User: The target is the CRISPR-associated endonuclease Cas2 from Duodenibacillus massiliensis, possibly just one domain of it. The binder is a 65-residue minibinder.
Target sequence: MCCSARYIDLRGRLWKRSGIRGCVLSGEMMSQYTRYLVCYDIQDSKVRRRFFSFLKDLGLVPLQESVFYGDLKPAEARSLGIRAAEMLDSSIDKCFWFPCSLDVDRMRTCVGYKHFVYEDPDGYGFL
Starting binder sequence: SLSESQQAATELAAGAIARGRKISKDNKRILKGLSPSQWEEAKRVFMRETGSEELLREFERQMRQ

In silico complex, binder last:
């Protein structure tokens, strides 16, 4: 029973904090979420529509035109890069992403985001 | 062996299933094109990513649809 491990009772709440990576336990790569902003400038409207859908399928949410926000595991962030390279034309399109520490409460103090709704991901639990 | 695109599709499917969501249409299309040996490798990648036989069964279930 992993509930008695030195990490479980506090870890349930600690590893669920928004925008913070989960903890790596001995010998295992546990799930970690990192909060990202994803920003793009895509010329073709069909490609733009497909990329928008792709980012939503990743579980990211639009903050404003061409800017998405949300949490990705390391493998998902790597796959974002691979898929963006496949879908976008590097000669005319741009896309960058970076980790950020912008949690929901902080977002709500920004201009125009007072009622922003976003559910932090379920902390990947191990017991 | 899996191409980068096929590995990305597997890892994205893992993330979706871990969040209680369905595999996207685009990722299902990529994964349905795998050879039998590639499918076995994708399951190993999925298992490495999720660490969960329960989620692997869900992966298999969704790919049967």
């Amino acid at each position: 029973m992993c509930c008695s491990a030195r990490y479980i009772d506090l870890r349930g709440r600690l590893w669920k904090r928004s925008g913070i990576r989960g903890c790596v336990l001995s010998g295992e790569m546990m799930s970690q979420y990192t909060r990202y902003l994803v920003c793009y400038d895509i010329q073709d409207s069909k490609v733009r529509r497909r990329f928008f859908s792709f980012l939503k399928d990743l579980g990211l949410v639009p903050l404003q035109e061409s800017v998405f926000y949300g949490d990705l595991k390391p493998a998902e962030a790597r796959s974002l890069g691979i898929r963006a390279a496949e879908m976008l034309d590097s000669s005319i399109d741009k896309c960058f992403w970076f980790p950020c520490s912008l949690d929901v409460d902080r977002m709500r103090t920004c201009v125009g985001y007072k009622h922003f709704v976003y559910e932090d991901p379920d902390g990947y639990g191990f017991l | 062996s899996l191409s980068e695109s096929q590995q990305a599709a597997t890892e994205l499917a893992a993330g979706a299933i871990a969040r209680g969501r369905k595999i996207s249409k685009d990722n299902k299309r990529i994964l349905k094109g795998l050879s039998p040996s590639q499918w076995e490798e994708a399951k190993r990648v999925f298992m490495r990513e999720t660490g969960s036989e329960e989620l692997l069964r869900e992966f298999e279930r969704q790919m049967r649809q």
Where on the target does the binder sit?

Advisor: Mostly on target helix residues: F54 to L58, then A75 to E86. Strand residues D71 and L72 and loop residues such as G59 and K73 complete the site. It mixes greasy spots (L58, A75, I82) with charged ones (E76, R78, R83, E86). The binder's first helix does most of the work: E4 and A8 rest against I82, S5 hydrogen-bonds to E86, E11 and L12 cover A75, L58 and S79, and R19 reaches E76 and the backbone of L58 and D71. Beyond that helix, S24 touches D57 and N27 hydrogen-bonds to R83. All of this, structures and outcomes alike, is computed by a prediction model and untested in the lab.

User: Take R19 first, near the end of that helix. What does R19->L do?

Advisor: The design is a much poorer predicted binder, so the starting sequence stays the current lead. R19's side chain hydrogen-bonds to the backbone of target L58 and D71 and forms a salt bridge with target E76. Leucine has no charge or hydrogen-bonding group to replace any of that, which probably explains the loss. The model finds no reliable placement for the variant.

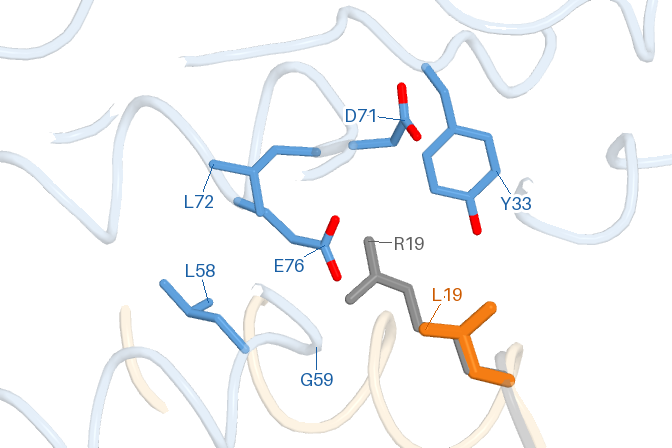
R19->L laid onto the earlier design's pose, with the old side chain gray, the new one orange and target residues, including L58, D71 and E76, blue. Here and below, any dashes link polar atoms that lie close in one sampled model; some don't hold up in repeat predictions, and the text doesn't count them.

User: What about S5->N + A16->Y, both on the same helix?

Advisor: This pair is predicted to bind worse, and the lead is unchanged. S5 hydrogen-bonds to target E86, while A16 only grazes target E76. Both new side chains are larger, so crowding is a plausible cause, but the predicted pose is too uncertain to show it. The two changes come together, so neither can be blamed alone.

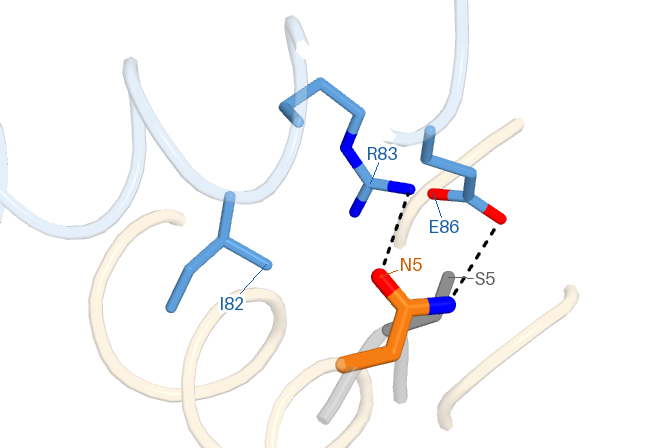
S5->N beside target residues I82, R83 and E86.

User: And E4->Q + R19->Y?

Advisor: Predicted binding weakens greatly, and the lead stays. E4 rests against target I82, and R19 holds E76 and the L58 and D71 backbone. Tyrosine can hydrogen-bond but carries no positive charge to pair with E76, a likely part of the problem. The share owed to E4->Q can't be separated.

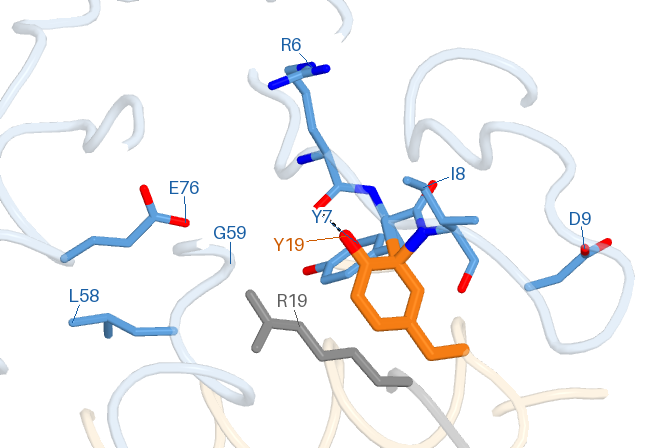
R19->Y with target residues including L58, G59 and E76.

User: A18 has no steady contact with the target. What does A18->E do there?

Advisor: It leaves predicted binding about where it was, so it is not carried forward. The new E18 forms a salt bridge with target K73, as opposite charges should. In the same model, though, E4 loses its contact with I82 and S24 loses its contact with D57. The gain and the losses may roughly cancel.

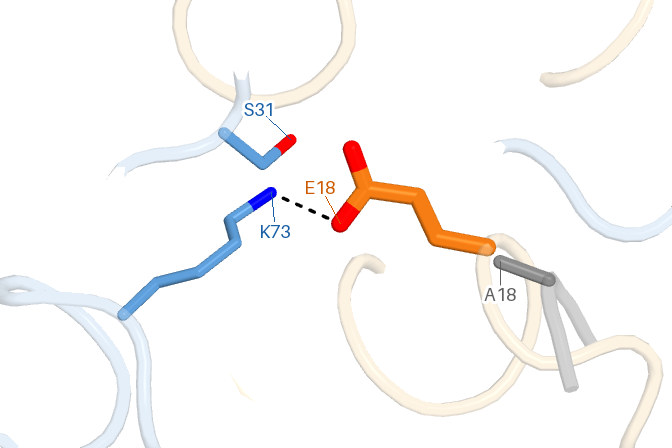
A18->E near target residues S31 and K73.

User: Back to R19, this time keeping the charge: R19->K + E49->D?

Advisor: The design is a poorer predicted binder, and the lead holds. Lysine keeps the positive charge but has fewer hydrogen-bonding groups than arginine, so it may not cover E76 and the L58 and D71 backbone together. E49, on the third helix, only brushes target K73 and A75. With no trustworthy pose and two changes at once, the blame can't be divided.

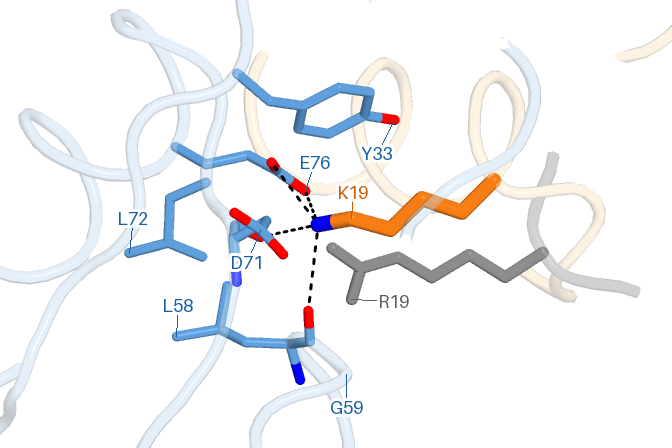
R19->K with target residues including L58, D71 and E76.

User: What happens with N27->D + E40->K?

Advisor: Predicted binding is essentially unchanged, so the lead stays as it is. N27, on the second helix, hydrogen-bonds to target R83, and D27 makes a salt bridge with the same residue. Either side chain seems able to satisfy R83's positive charge. E40 has no steady target contact, before or after.

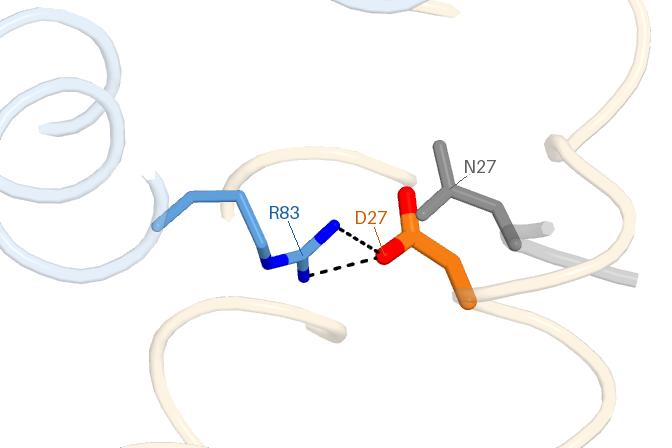
N27->D facing target residue R83.

User: A8 lies against S79 and I82. What does A8->W do?

Advisor: It is predicted to destabilize the complex badly, and the lead is kept. Alanine is small enough to let the helix lie close to target S79 and I82. Tryptophan is the bulkiest side chain available, and there is probably no room for it. No dependable pose emerges.

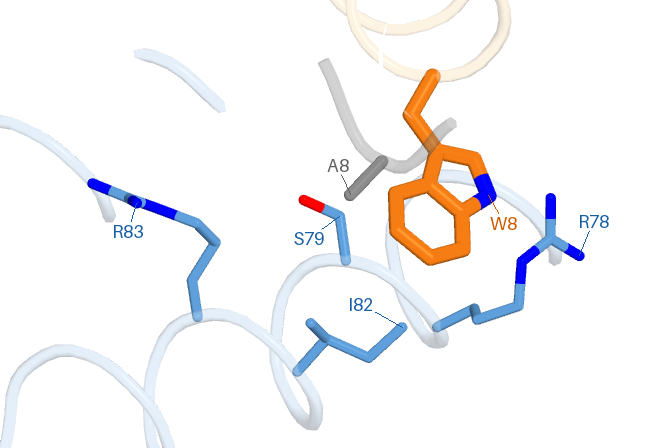
A8->W with target residues R78, S79, I82 and R83.

User: And a small trim at the start of the helix, E4->D?

Advisor: This design is predicted to bind about as well as the lead, which therefore stays. The acid is kept but shortened, and D4 now only just reaches target I82, where E4 rested against it. That contact seems to contribute little.

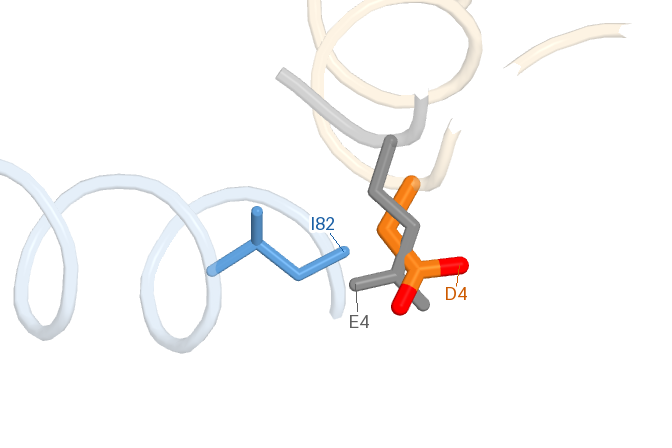
E4->D near target residue I82.

User: What about E49->L + E58->Q, on the third and fourth helices?

Advisor: The pair is a poorer predicted binder, and the lead is unchanged. E49 lightly touches target K73 and A75, and E58 has no steady contact. Leucine gives up a negative charge close to K73's positive one, which may matter. The pose is unreliable, however, and the two effects can't be told apart.

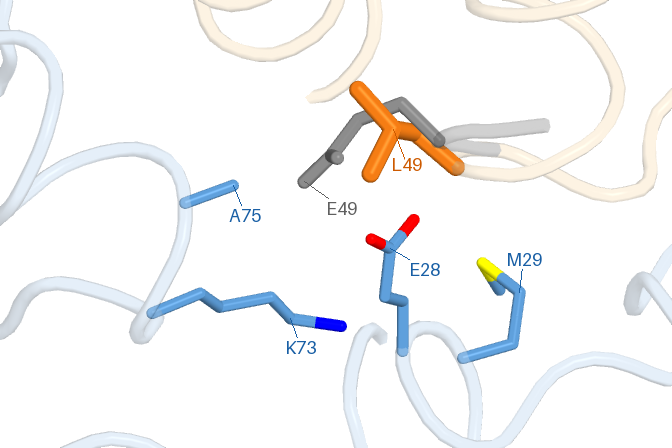
E49->L with target residues E28, M29, K73 and A75.

User: L55 is on the fourth helix, away from the target. What does L55->K do?

Advisor: It is a better predicted binder, by a clear margin, and becomes the current lead. Neither L55 nor K55 has a steady target contact, so the interface doesn't explain the gain. Lysine is better suited than leucine to a water-facing surface, so the benefit may lie within the binder itself, but that is a guess.

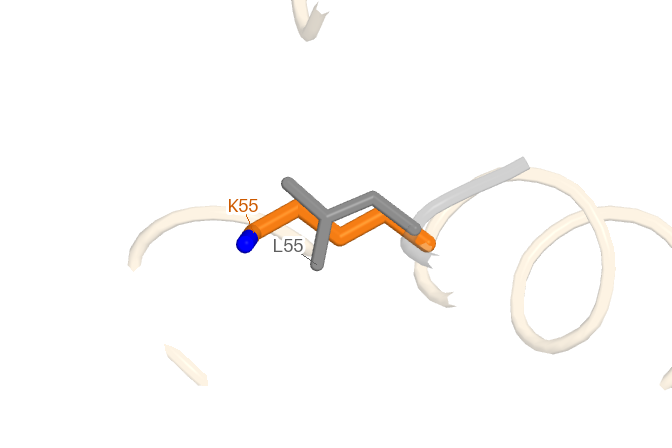
L55->K on the binder's fourth helix, with no target residue close enough to be drawn.

User: With K55 in place, what does A8->E + L12->V do?

Advisor: Predicted binding is much weaker, and the K55 design remains the lead. A8 sits on target S79 and I82, and L12 covers L58, E76 and S79. Glutamate brings size and charge to a snug, partly greasy spot, while valine is smaller than leucine and may fill less of its own. The pose is unclear, and the loss belongs to the pair.

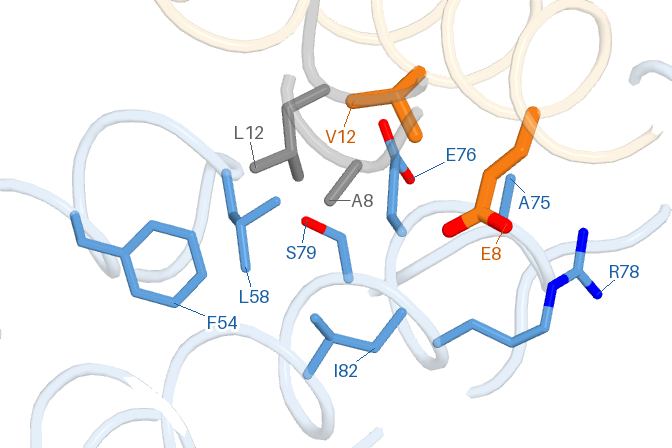
A8->E and L12->V with target residues including L58, S79 and I82.

User: Now Q6->E + E11->Y, also on the first helix?

Advisor: This design is predicted to bind much better and becomes the current lead, carrying E6 and Y11 as well as K55. E11 touched target A75, paired with R78 and hydrogen-bonded to S79. Y11 keeps only the A75 contact, so the gain comes despite fewer polar links. A broad aromatic ring against A75 may be worth more here. E6, like Q6, has no steady target contact. S52 also newly touches target E28. The pair alone doesn't show which change matters.

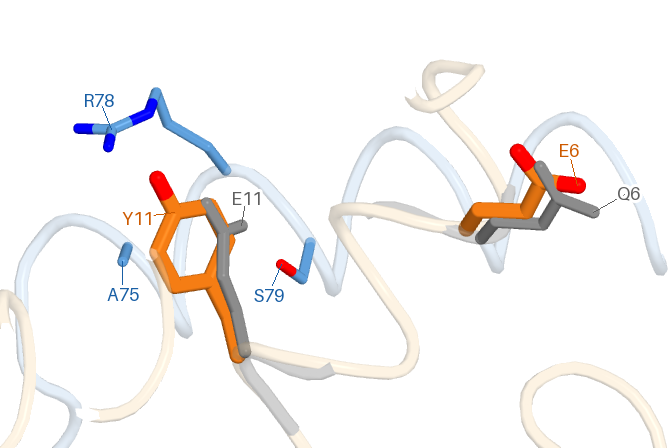
Q6->E and E11->Y with target residues A75, R78 and S79.

User: On that lead, what does S5->A + R19->Y do?

Advisor: It is a far poorer predicted binder, so the lead stands. S5's side chain hydrogen-bonds to target E86, which alanine cannot do. R19 still binds E76 and the L58 and D71 backbone, and now also lies against G59; tyrosine lacks the charge for E76. Both losses are plausible causes, and the design doesn't separate them.

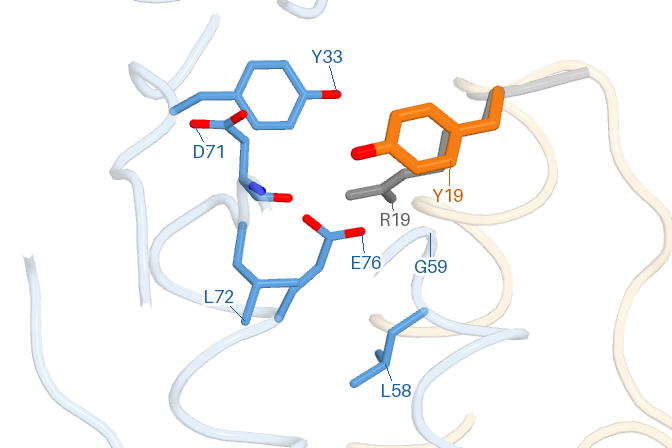
R19->Y laid onto the earlier design's pose, with target residues including L58, G59 and E76.

User: And E4->I + L12->N?

Advisor: The complex is predicted to be strongly destabilized, and the lead doesn't change. L12 sits on target L58 and S79, and asparagine swaps its greasy surface for a polar one, a poor match for L58. E4->I removes a charge beside I82. The first seems the likelier culprit, but the pair can't prove it.

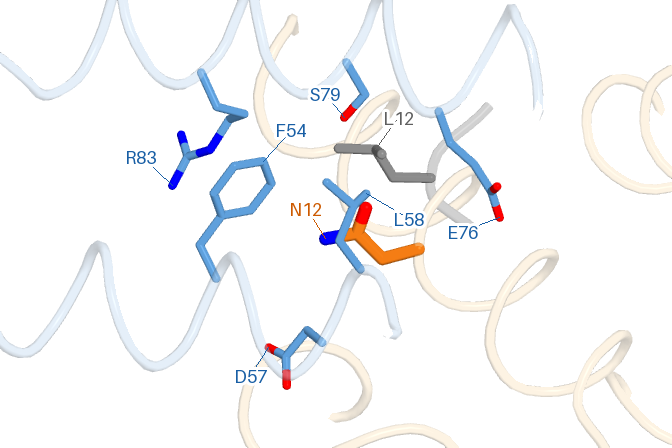
L12->N with target residues including L58, E76 and S79.

User: What does R19->P + D26->N do?

Advisor: It is predicted to bind far worse, and the lead is kept. Proline removes all of R19's polar contacts and tends to break helices, and position 19 is in one. D26 forms a salt bridge with target R50, and asparagine has no charge to maintain it. Either change could hurt; their shares are unknown.

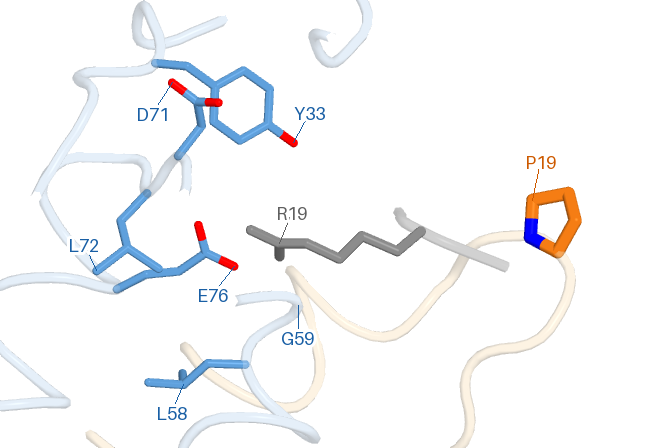
R19->P laid onto the earlier design's pose, with target residues including L58, D71 and E76.

User: Next, A9->S + E54->R?

Advisor: This pair is predicted to strengthen binding, plainly though not dramatically, and becomes the current lead. A9 only skimmed target R83, whereas S9 hydrogen-bonds to it. S5 now also reaches R83, through both its backbone and its side chain. The S52 contact with E28 disappears. Small hydroxyl groups beside R83 are a reasonable explanation, but R54 has no steady target contact and its contribution is unresolved.

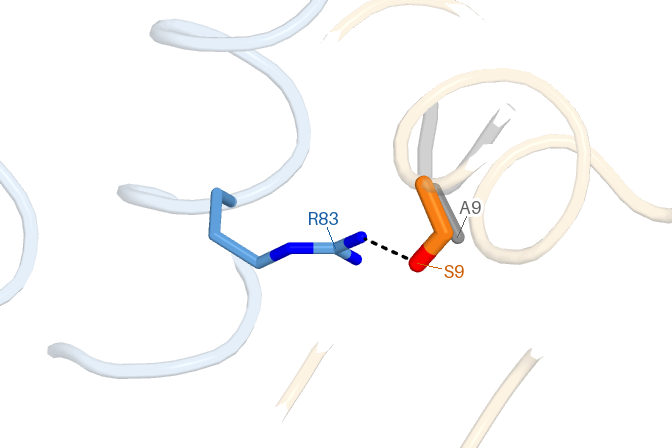
A9->S beside target residue R83.

User: On this lead, what about a modest enlargement at position 8, A8->V?

Advisor: Predicted binding is far worse, and the lead stays. Valine is only slightly larger than alanine and just as greasy, so size is the likely issue where A8 meets S79 and I82. This fits the result for tryptophan at the same position.

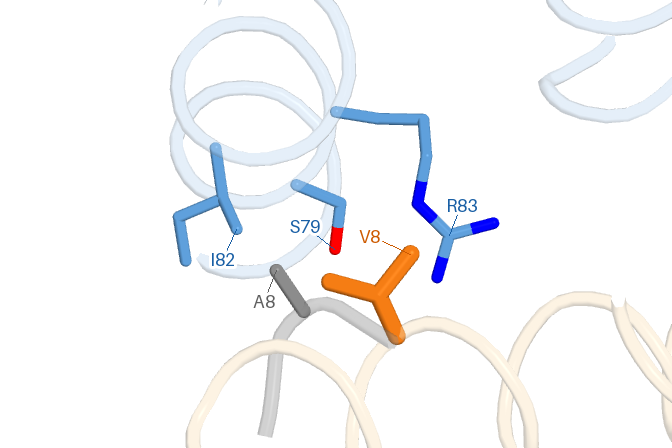
A8->V with target residues S79, I82 and R83.

User: And Y11->E, which restores the original residue at position 11 while leaving E6 in place?

Advisor: The design is a much poorer predicted binder, and the lead is retained. Y11 rests on target A75, and the model places E11 without confidence. As this is a single change, it shows that the current lead depends on Y11 and that E6 cannot make up for its absence. The aromatic surface is the probable reason.

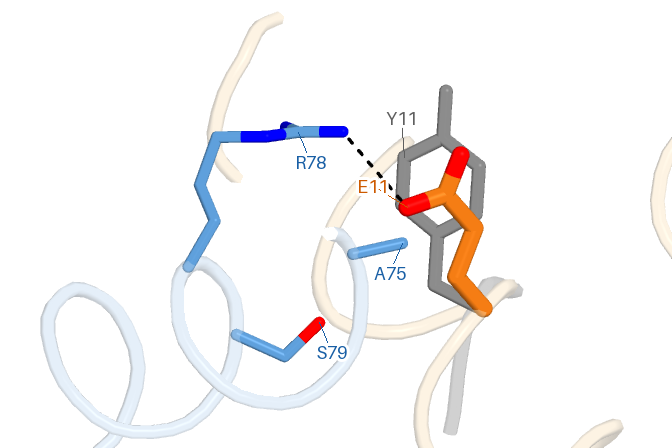
Y11->E with target residues A75, R78 and S79.

User: Which design is best overall, then?

Advisor: The lead from A9->S + E54->R. It differs from the start by Q6->E, A9->S, E11->Y, E54->R and L55->K, and is a much better predicted binder.
Final binder sequence: SLSESEQASTYLAAGAIARGRKISKDNKRILKGLSPSQWEEAKRVFMRETGSERKLREFERQMRQ

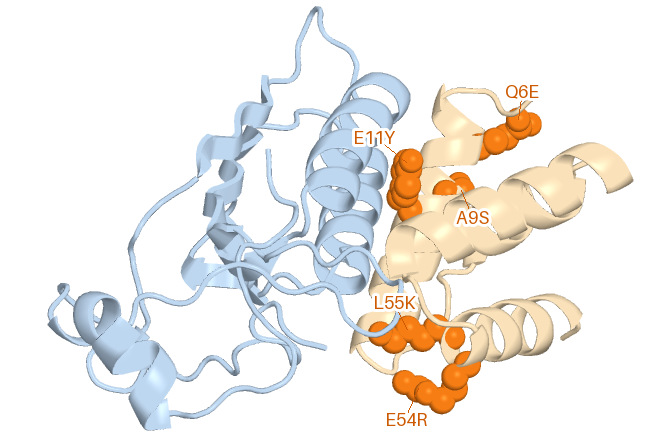
The whole final complex, with the target pale blue, the binder pale orange and the side chains that differ from the start as orange spheres.

User: So what does this target want from a binder?

Advisor: The predictions favor a first helix that lies close to the target and carries most of the interface. Position 19 wants arginine, for E76 and the L58 and D71 backbone: leucine alone fails badly, and designs with tyrosine, lysine or proline there also do worse, though each has a second change. Position 8 wants alanine, since valine and tryptophan each fail alone. Position 11 favors tyrosine against A75 over glutamate.

Leucine at 12 suits L58 and S79; valine and asparagine appear only in losing pairs, so that lesson is less certain. Small polar residues at 5 and 9 suit R83 and E86, again judged only from paired changes. Position 27 accepts asparagine or aspartate opposite R83, and position 4 tolerates a shorter acid.

What to avoid is bulk at 8, loss of arginine at 19, and trust in a new salt bridge for its own sake: A18->E gains one without any predicted benefit. Residues away from the interface deserve attention too, because L55->K helps the prediction without touching the target.